A proline at the very end of the target sequence marks one edge of this binding site, which otherwise lies mostly on helices rich in small and polar side chains. The target is a DUF4136 domain-containing protein from unclassified Desulfobulbaceae, and the binder is a 114-residue nanobody. Every structure and outcome here reflects a prediction model's view of the interface, with nothing measured in a lab.

Target sequence: MFKAKYFLPLFFVLFFLCSCGHKAAMVSSWVDSSGPDYHACDVLVIGVSKSEVVAKLWEAIFVEQFSAAGVQASANSVVIGHVPEPDRRSVEAAIQKAGAATVLITHVIDSSAETSTRPGFIRYEPGGFSHSLYGYYGRTYRAVYTPPLDVTRTTIRLETNLYDVAAARLIWSAQTEVRNPKLLRTDFGRVVGLLMTDMNKQGLLP

Starting nanobody: DVQLQESGGGLVQAGGSLRLSCAASGSLSSFILTGWWRQAPGKEREFVARIFNDGSTYLADSVKGRFTISIDSAENTLALQMNRLKPEDTAVYYCFAFSDFIYWGQGTQVTVSS

Predicted starting complex, target first:
Amino acid sequence: MFKAKYFLPLFFVLFFLCSCGHKAAMVSSWVDSSGPDYHACDVLVIGVSKSEVVAKLWEAIFVEQFSAAGVQASANSVVIGHVPEPDRRSVEAAIQKAGAATVLITHVIDSSAETSTRPGFIRYEPGGFSHSLYGYYGRTYRAVYTPPLDVTRTTIRLETNLYDVAAARLIWSAQTEVRNPKLLRTDFGRVVGLLMTDMNKQGLLP
Amino acid sequence: DVQLQESGGGLVQAGGSLRLSCAASGSLSSFILTGWWRQAPGKEREFVARIFNDGSTYLADSVKGRFTISIDSAENTLALQMNRLKPEDTAVYYCFAFSDFIYWGQGTQVTVSS
Repeated sequence: MFKAKYFLPLFFVLFFLCSCGHKAAMVSSWVDSSGPDYHACDVLVIGVSKSEVVAKLWEAIFVEQFSAAGVQASANSVVIGHVPEPDRRSVEAAIQKAGAATVLITHVIDSSAETSTRPGFIRYEPGGFSHSLYGYYGRTYRAVYTPPLDVTRTTIRLETNLYDVAAARLIWSAQTEVRNPKLLRTDFGRVVGLLMTDMNKQGLLP
Repeated sequence: DVQLQESGGGLVQAGGSLRLSCAASGSLSSFILTGWWRQAPGKEREFVARIFNDGSTYLADSVKGRFTISIDSAENTLALQMNRLKPEDTAVYYCFAFSDFIYWGQGTQVTVSS
């Protein structure tokens, strides 16, 4: 009866700590509680990006999620085409053309990158053999070298703001982070999900 | 991969009731929201109802007061209780679940005869 049974609890704690690393996280949010009960309705969605692909994808995912929640929404890139740096005139035109009552705008507020090196390693794979004199070895293993890799970790912080058009007021704001955004649709879907959850919690969805 | 399977569709007389169920291959509590859409022949799909994992619900005006959406946590199923059915409710009903993607069921036919 050794202390080996307490070895498992320490191993579980270490394993639990090593499993962290949320792909997307809510950082903060704020809602205007001083006025009427504002809601997201007839939403114009604007993704601020110089990349047309990124803006269109973000807007499409958000429109899809609003639609799934029973809220009408329009993508800015569909209403007026992609605008890399939206300004007052382009936003006003899109509001009018979409008949929007609210505007949701997302932009990048910070990005960081961190590089680390994974060490190289050698693994051994089964070799072939031959019935010929020169190739007559039993099954053999050959060394396969995997060189060191540089691994870059990227964290992007986004700010998403919801405005009431008629009041010209910011009614909700949220900050989110996403780590290593490689699969854009999945990664954007996760961020949108956090934002939709917070809007529901704050009473901004019907 | 998430799999959704609807059940409970069929033929019913106007004024009758049906209960649709949607079973998921994973826990329904892991989704942000779940719900129902429908598509009548020759029409675009339309929103019916949705429920967030905190229990907040929203129903389309055309079904409000007649339909109820709920989650049975014990059976891990999404349900749509449909009362006072009208011929206009005839459609294929699709369940959906959202987390990082929207997942759709295959649909179940509801036919309301006059």

Numbering is sequential along each chain, so it does not follow an antibody scheme. In the starting complex, the nanobody's CDR1 places I32 against target G193. In CDR2, F52 lies on target N200 and L205, Y58 covers target G70 and P206, R50 hydrogen-bonds to the target backbone at A69 and P206, and D54 hydrogen-bonds to target N200. CDR3 brings in F96, F98, D100, F101 and I102, while framework residues W37 and F47 meet the target stretch from S67 to G70. Each mutant is made from the running best and compared with it, beginning with this design.

F52G on the target: probable impairment, and a large one. In the starting design, this CDR2 phenylalanine rests its ring on target N200 and L205. Glycine removes the side chain altogether, and the model can no longer place the nanobody with confidence. The likely cost is the loss of nonpolar surface fitted against the target, perhaps along with a more flexible loop. The starting design remains the running best.

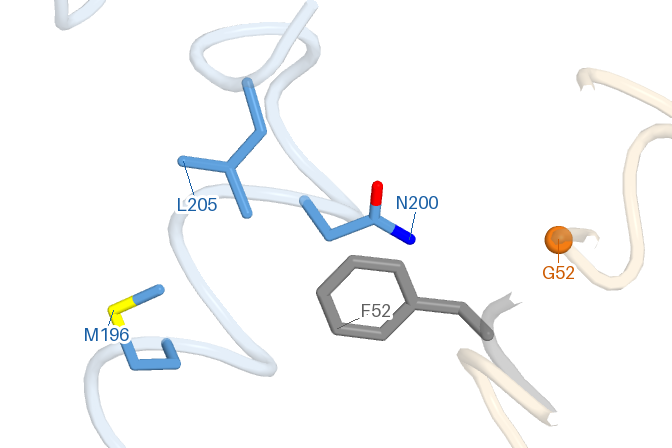
Binder substitution F52G, with the old side chain in gray, the new residue in orange, and target M196, N200 and L205 in blue. Only one of the repeated predictions is pictured each time, with dashes for its possible hydrogen bonds; the text goes by what most predictions agree on, which may be fewer bonds.

The F98H mutant, set against the running best, is predicted to be a stronger binder of the target. F98 in CDR3 touches target Q65 and G193. Histidine stays against Q65 and adds a hydrogen bond to it, while the G193 contact goes, as does the contact between binder I102 and target Q65. A somewhat smaller side chain may sit more comfortably beside this glutamine. It is tempting to credit the hydrogen bond, but size and polarity change together, so this comparison cannot separate them. F98H is carried forward.

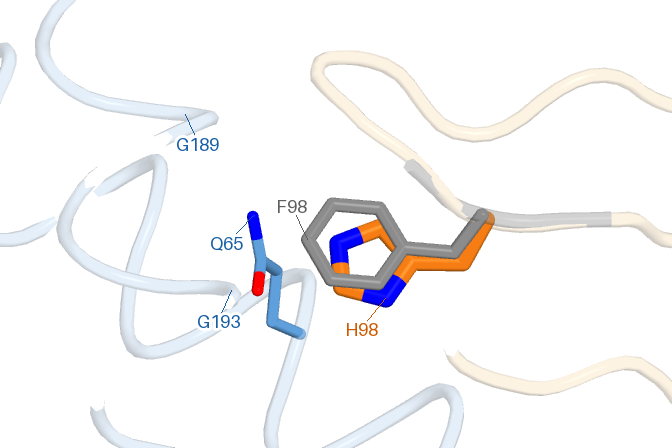
Binder substitution F98H with target Q65, G189 and G193.

Consider Y58W. Relative to the running best, the predicted affinity is sharply lowered. The CDR2 tyrosine spans target G70 and P206, both loop residues. Tryptophan keeps only the proline, and elsewhere binder L33 leaves target A68 while binder I102 regains target Q65. Aromatic rings often stack well on proline, but the larger indole apparently does not fit this edge of the site as tyrosine does. Y58 stays.

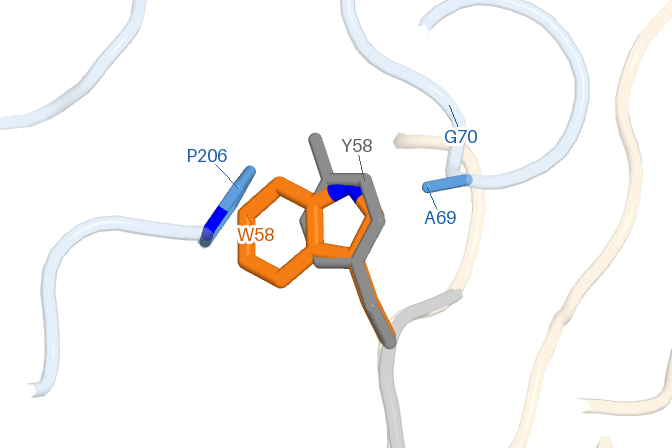
Binder substitution Y58W with target A69, G70 and P206.

With Y58M/D100L under evaluation, the result is modelled as a far looser binder than the running best. Methionine at CDR2 position 58 reaches the same target residues as tyrosine, G70 and P206. In CDR3, D100 lies against target T186, whereas leucine meets target R190, and the neighboring binder F101 comes away from target R185 and T186. Binder L33 picks up target A69. Exchanging a rigid ring for a flexible chain could be costly, and so could disturbing CDR3, but the blame cannot be assigned to either substitution alone. Both are dropped.

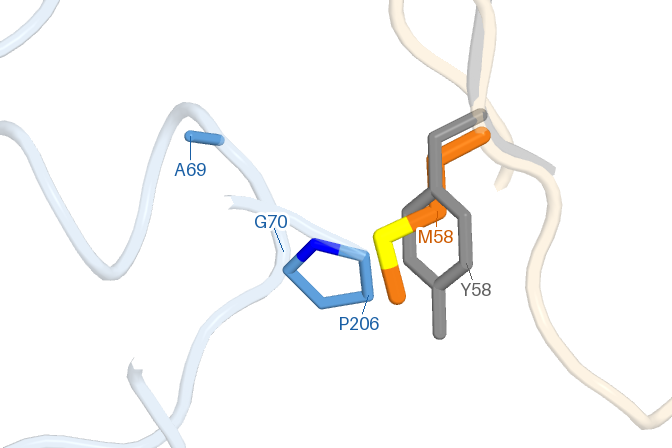
The binder's Y58M substitution with target A69, G70 and P206.

As for F101K, the nanobody is expected to end up binding about as well as before. F101 in CDR3 leans on target R185 and T186, while lysine finds no lasting partner on the target. Since those contacts vanish at no evident cost, the phenyl ring probably contributes little in this polar setting. A residue can appear in the interface without doing much to hold it together. The running best keeps F101.

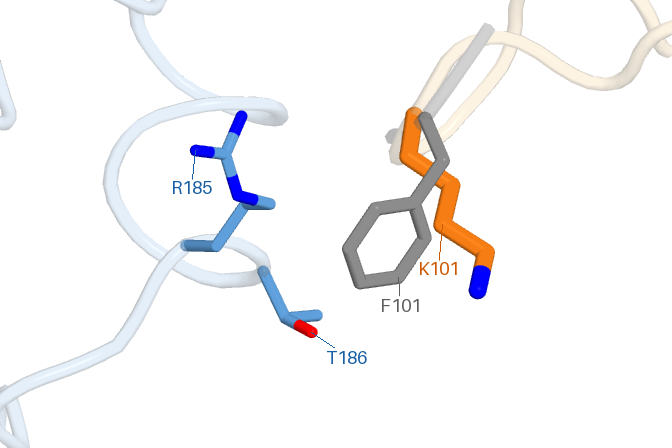
Binder substitution F101K with target R185 and T186.

By the model's reckoning, the F52N/F101D mutant is a much weaker binder than the running best. It replaces the CDR2 ring on target N200 and L205 with a small amide, and the CDR3 ring on target R185 and T186 with an acid. No reliable complex emerges, so there is no basis for claiming a salt bridge from the new aspartate to target R185. Given the earlier results for F52G and F101K, position 52 is the likelier culprit, although the aspartate is not tested alone. Neither substitution is kept.

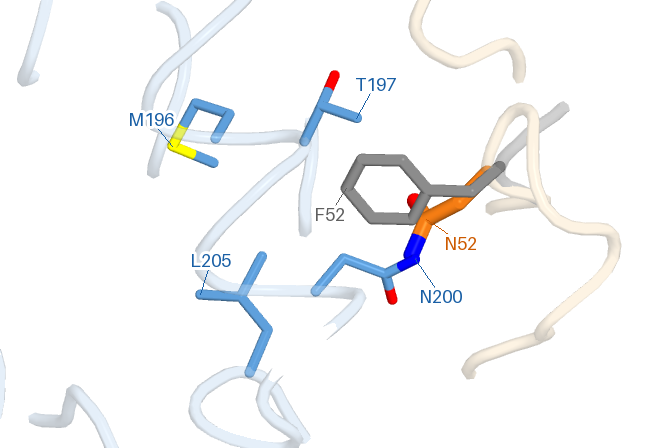
Binder substitution F52N, with the mutant laid onto the earlier design's pose beside target M196, T197, N200 and L205.

F52Y on the target: a severe impairment is predicted. Tyrosine retains the ring that lies on target N200 and L205 and adds only a hydroxyl, yet the model fails to settle on a binding arrangement. One plausible reading is that the ring tip points into a snug, largely nonpolar space, where a hydroxyl would have to shed water and find extra room. Without a trustworthy structure, that remains an inference. F52 is retained.

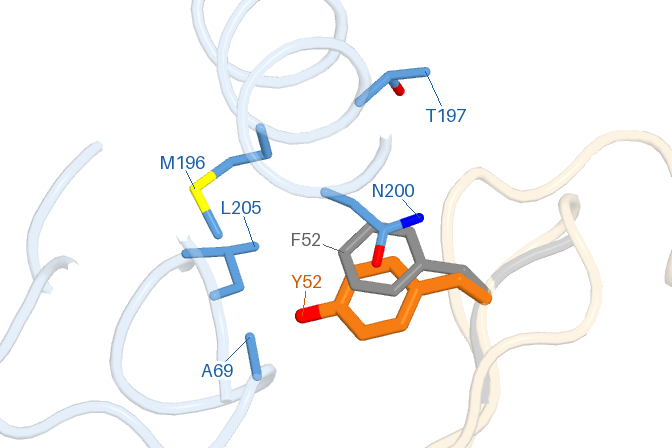
Binder substitution F52Y, superimposed on the earlier design's pose, with target A69, M196, T197, N200 and L205.

The Y58R mutant, compared with the running best, is a weaker binder in the prediction. Arginine still lies against target P206 but gives up the tyrosine's contact with target G70. Nearby, binder L33 loses target A68, and framework W37 gains a hydrogen bond to that alanine's backbone. A long, charged side chain seems an imperfect stand-in for the tyrosine ring, and the added bond is not enough to compensate. The running best is unchanged.

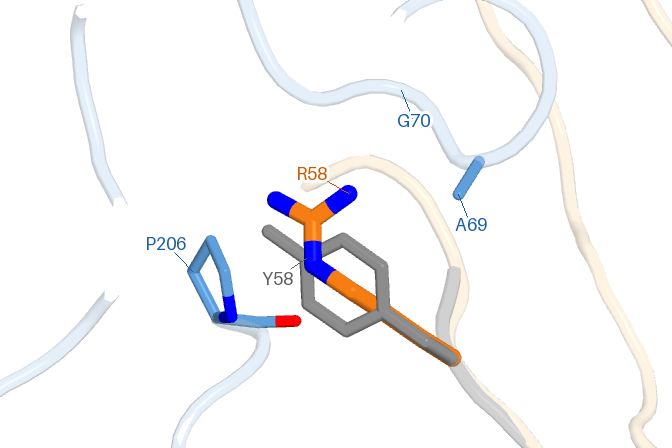
Binder substitution Y58R, with the old binder laid onto the new pose beside target A69, G70 and P206.

Consider F101I/I102L. Relative to the running best, the computed affinity for the target is raised. Isoleucine at CDR3 position 101 keeps the phenylalanine's contacts with target R185 and T186. At position 102, where isoleucine meets target E64, leucine reaches both E64 and A68. Binder L33 also gains target A69. Leucine branches farther from the backbone than isoleucine, which may help it cover the alanine's methyl group. The substitutions arrive together, however, so the credit belongs to the pair, and both are carried forward.

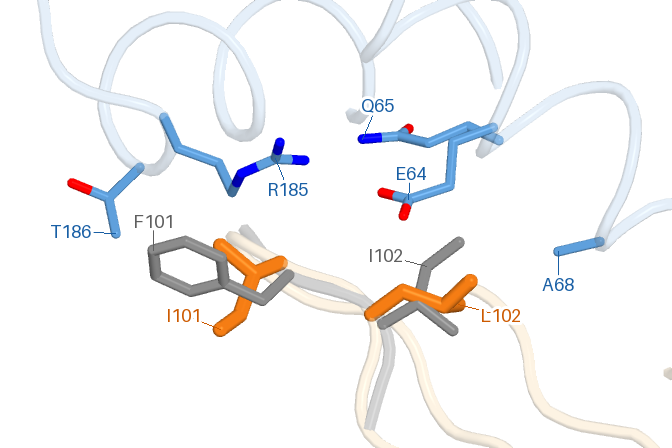
Binder substitutions F101I/I102L with target E64, Q65, A68, R185 and T186.

With I32N under evaluation, the result is modelled as a tighter binder than the running best. The CDR1 isoleucine simply rests on target G193. Asparagine instead hydrogen-bonds to the backbone of G193 and to target T197, about a helical turn away. Binder F52 additionally reaches target M196, and binder D100 reaches target R190. Glycine leaves the helix backbone unusually accessible, so a short amide probably suits this spot by engaging polar groups that a hydrocarbon can only cover. I32N joins the running best.

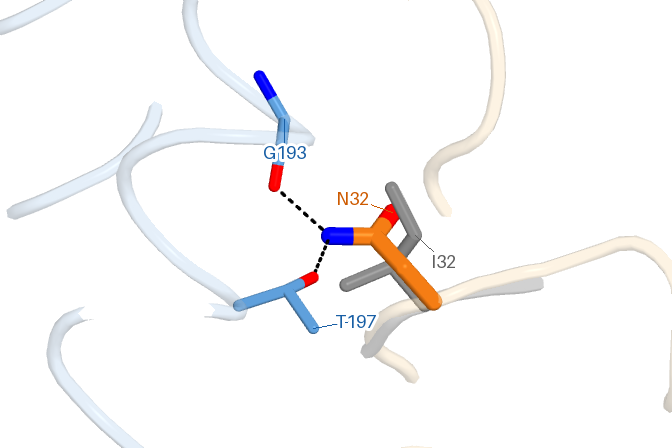
Binder substitution I32N with target G193 and T197.

As for D100S/I101L, predicted binding ends up about where it was. In CDR3, serine takes over the aspartate's contacts with target T186 and R190, and leucine takes over the isoleucine's with target R185 and T186. Binder W37 adds a hydrogen bond to the backbone of target A68, with no clear overall benefit. This part of the loop appears to accept modest changes in charge and shape. The running best keeps D100 and I101.

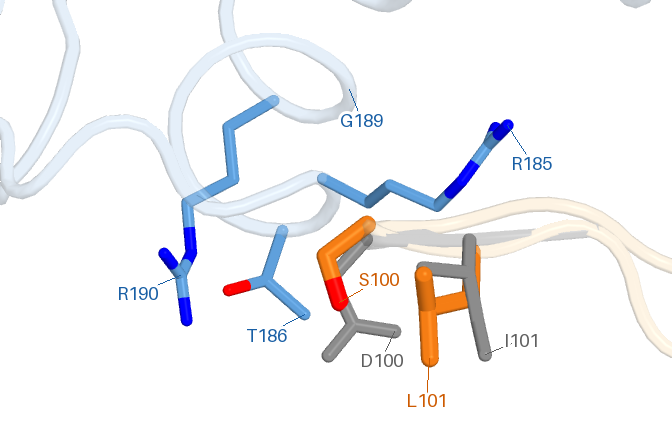
Binder substitutions D100S/I101L with target R185, T186, G189 and R190.

By the model's reckoning, the D100S mutant is about as good a binder as the running best. Serine touches target T186 and R190 just as aspartate does. An acid next to an arginine looks like a useful charge pair, but this isolated substitution suggests that the charge brings little net benefit, perhaps because water competes for both groups. With nothing gained, D100 stays.

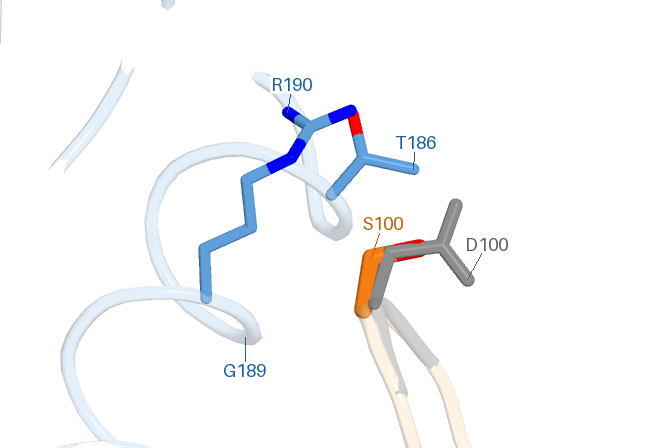
Binder substitution D100S with target T186, G189 and R190.

F52W on the target: probable impairment, by a wide margin. Tryptophan preserves the phenylalanine's contacts with target M196, N200 and L205, extends to target T197, and hydrogen-bonds to N200. Binder L33 also picks up target A68. These contacts look favorable and do not explain the result. The bulkier ring may introduce strain in a space suited to phenylalanine, which would agree with the poor showing of both smaller and larger replacements. The substitution is discarded.

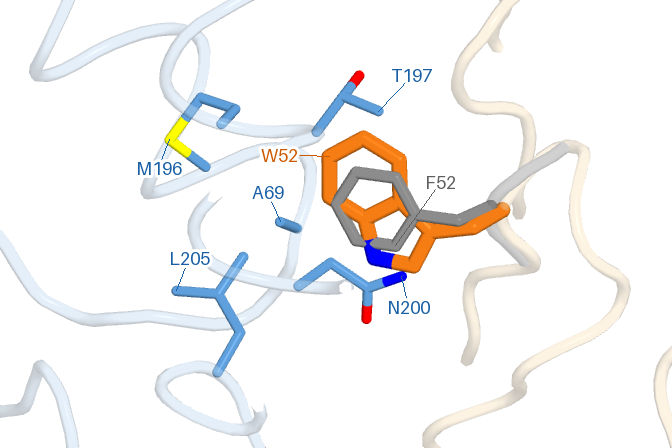
Binder substitution F52W with target A69, M196, T197, N200 and L205.

The L102Y mutant, set against the running best, is predicted to be a far weaker binder. L102 in CDR3 sits against target E64 and A68, and with tyrosine there the nanobody's placement becomes uncertain. Both isoleucine and leucine are accommodated, so a reasonable guess is that a long, rigid ring cannot fit against this helix face. L102 is retained.

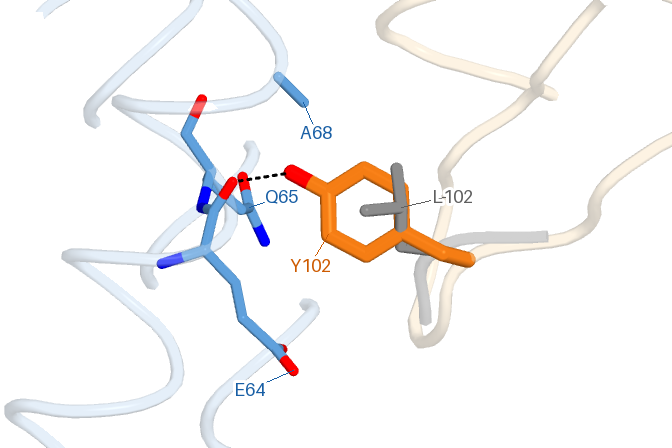
Binder substitution L102Y with target E64, Q65 and A68.

Consider Y58I. Relative to the running best, the modelled affinity is greatly lowered. In this background the CDR2 tyrosine contacts target P206, and so does isoleucine, while binder W37 gains a hydrogen bond to the backbone of target A68. The contacts alone do not account for the drop. Possibly a branched aliphatic side chain touches the proline without reproducing the fit of tyrosine's flat face. Y58 stays.

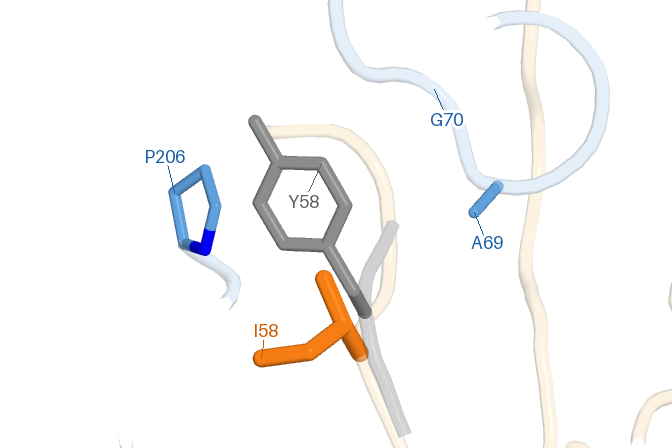
Binder substitution Y58I with target A69, G70 and P206.

With H98V/D100S under evaluation, the result is modelled as about as tight a binder as the running best. Valine in CDR3 remains against target Q65 but cannot make the histidine's hydrogen bond. Serine keeps target T186 and loses target R190, and binder W37 again bonds to the backbone of target A68. Because D100S alone is roughly neutral, the bond to Q65 looks dispensable, although the W37 bond might offset its loss. Histidine and valine are both smaller than phenylalanine, so reduced bulk may better explain the earlier gain at position 98. Neither substitution is adopted.

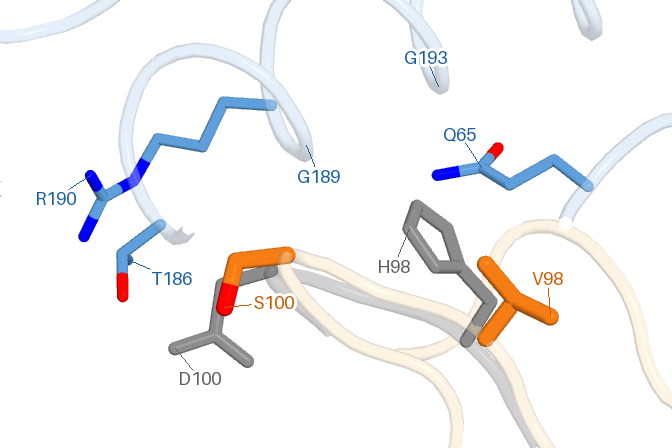
Binder substitutions H98V/D100S with target Q65, T186, G189, R190 and G193.

As for F52W/D100S, the nanobody is expected to end up binding much worse. Tryptophan in CDR2 again adds target T197 and a hydrogen bond to target N200 to the phenylalanine's contacts, and binder L33 gains target A68. Serine in CDR3 holds on to target T186 but not R190. The contacts offer little explanation, but the single mutants point to F52W as the cause, with D100S providing no rescue. The pair is dropped.

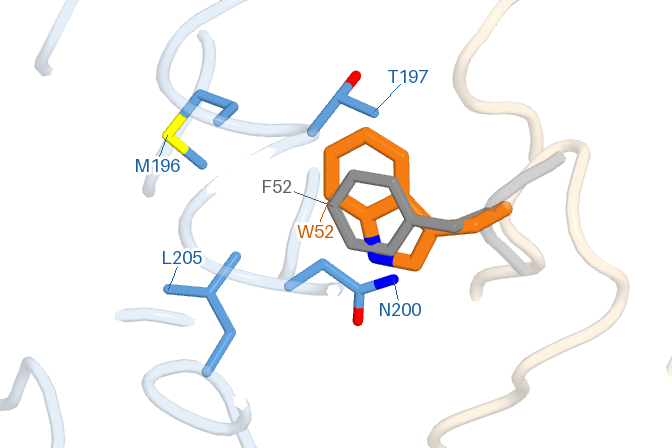
The binder's F52W substitution with target M196, T197, N200 and L205.

The overall best design is I32N/F98H/F101I/I102L. It is predicted to bind far better than the starting nanobody, and its interface is modelled with confidence.

Final sequence: DVQLQESGGGLVQAGGSLRLSCAASGSLSSFNLTGWWRQAPGKEREFVARIFNDGSTYLADSVKGRFTISIDSAENTLALQMNRLKPEDTAVYYCFAHSDILYWGQGTQVTVSS

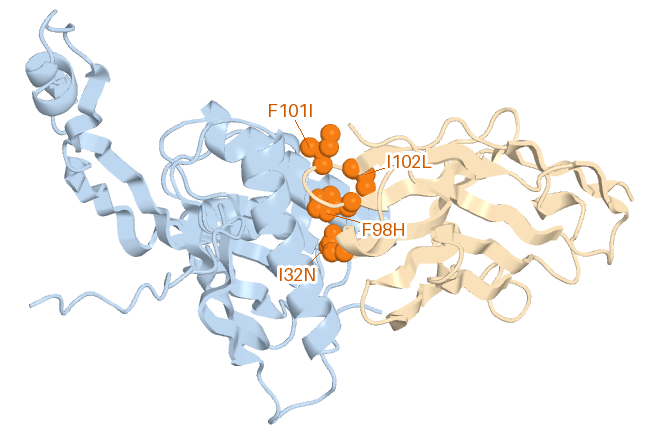
The whole final complex, with the target in pale blue, the binder in pale orange, and side chains that differ from the start as orange spheres.

For this target, the predictions favor keeping the CDR2 aromatics exactly as they are: phenylalanine at binder position 52, against target M196, N200 and L205, and tyrosine at 58, against target P206. They also favor asparagine at binder position 32, where it can hydrogen-bond to the target helix at G193 and T197. Around these, binder R50, D54 and S56 supply hydrogen bonds, and L33, W37, F47 and F96 cover target A68 to G70, though no mutant tests their importance.

In CDR3, the predictions favor something smaller than phenylalanine at 98, beside target Q65, and an aliphatic residue at 102, against target E64 and A68, with L102 doing well in combination with I101. Binder positions 100 and 101 are more forgiving, taking aspartate or serine at the former and several side chains at the latter. The things to avoid are tyrosine at 102 and replacements at 52 or 58, including aromatic swaps that look conservative or appear to add contacts.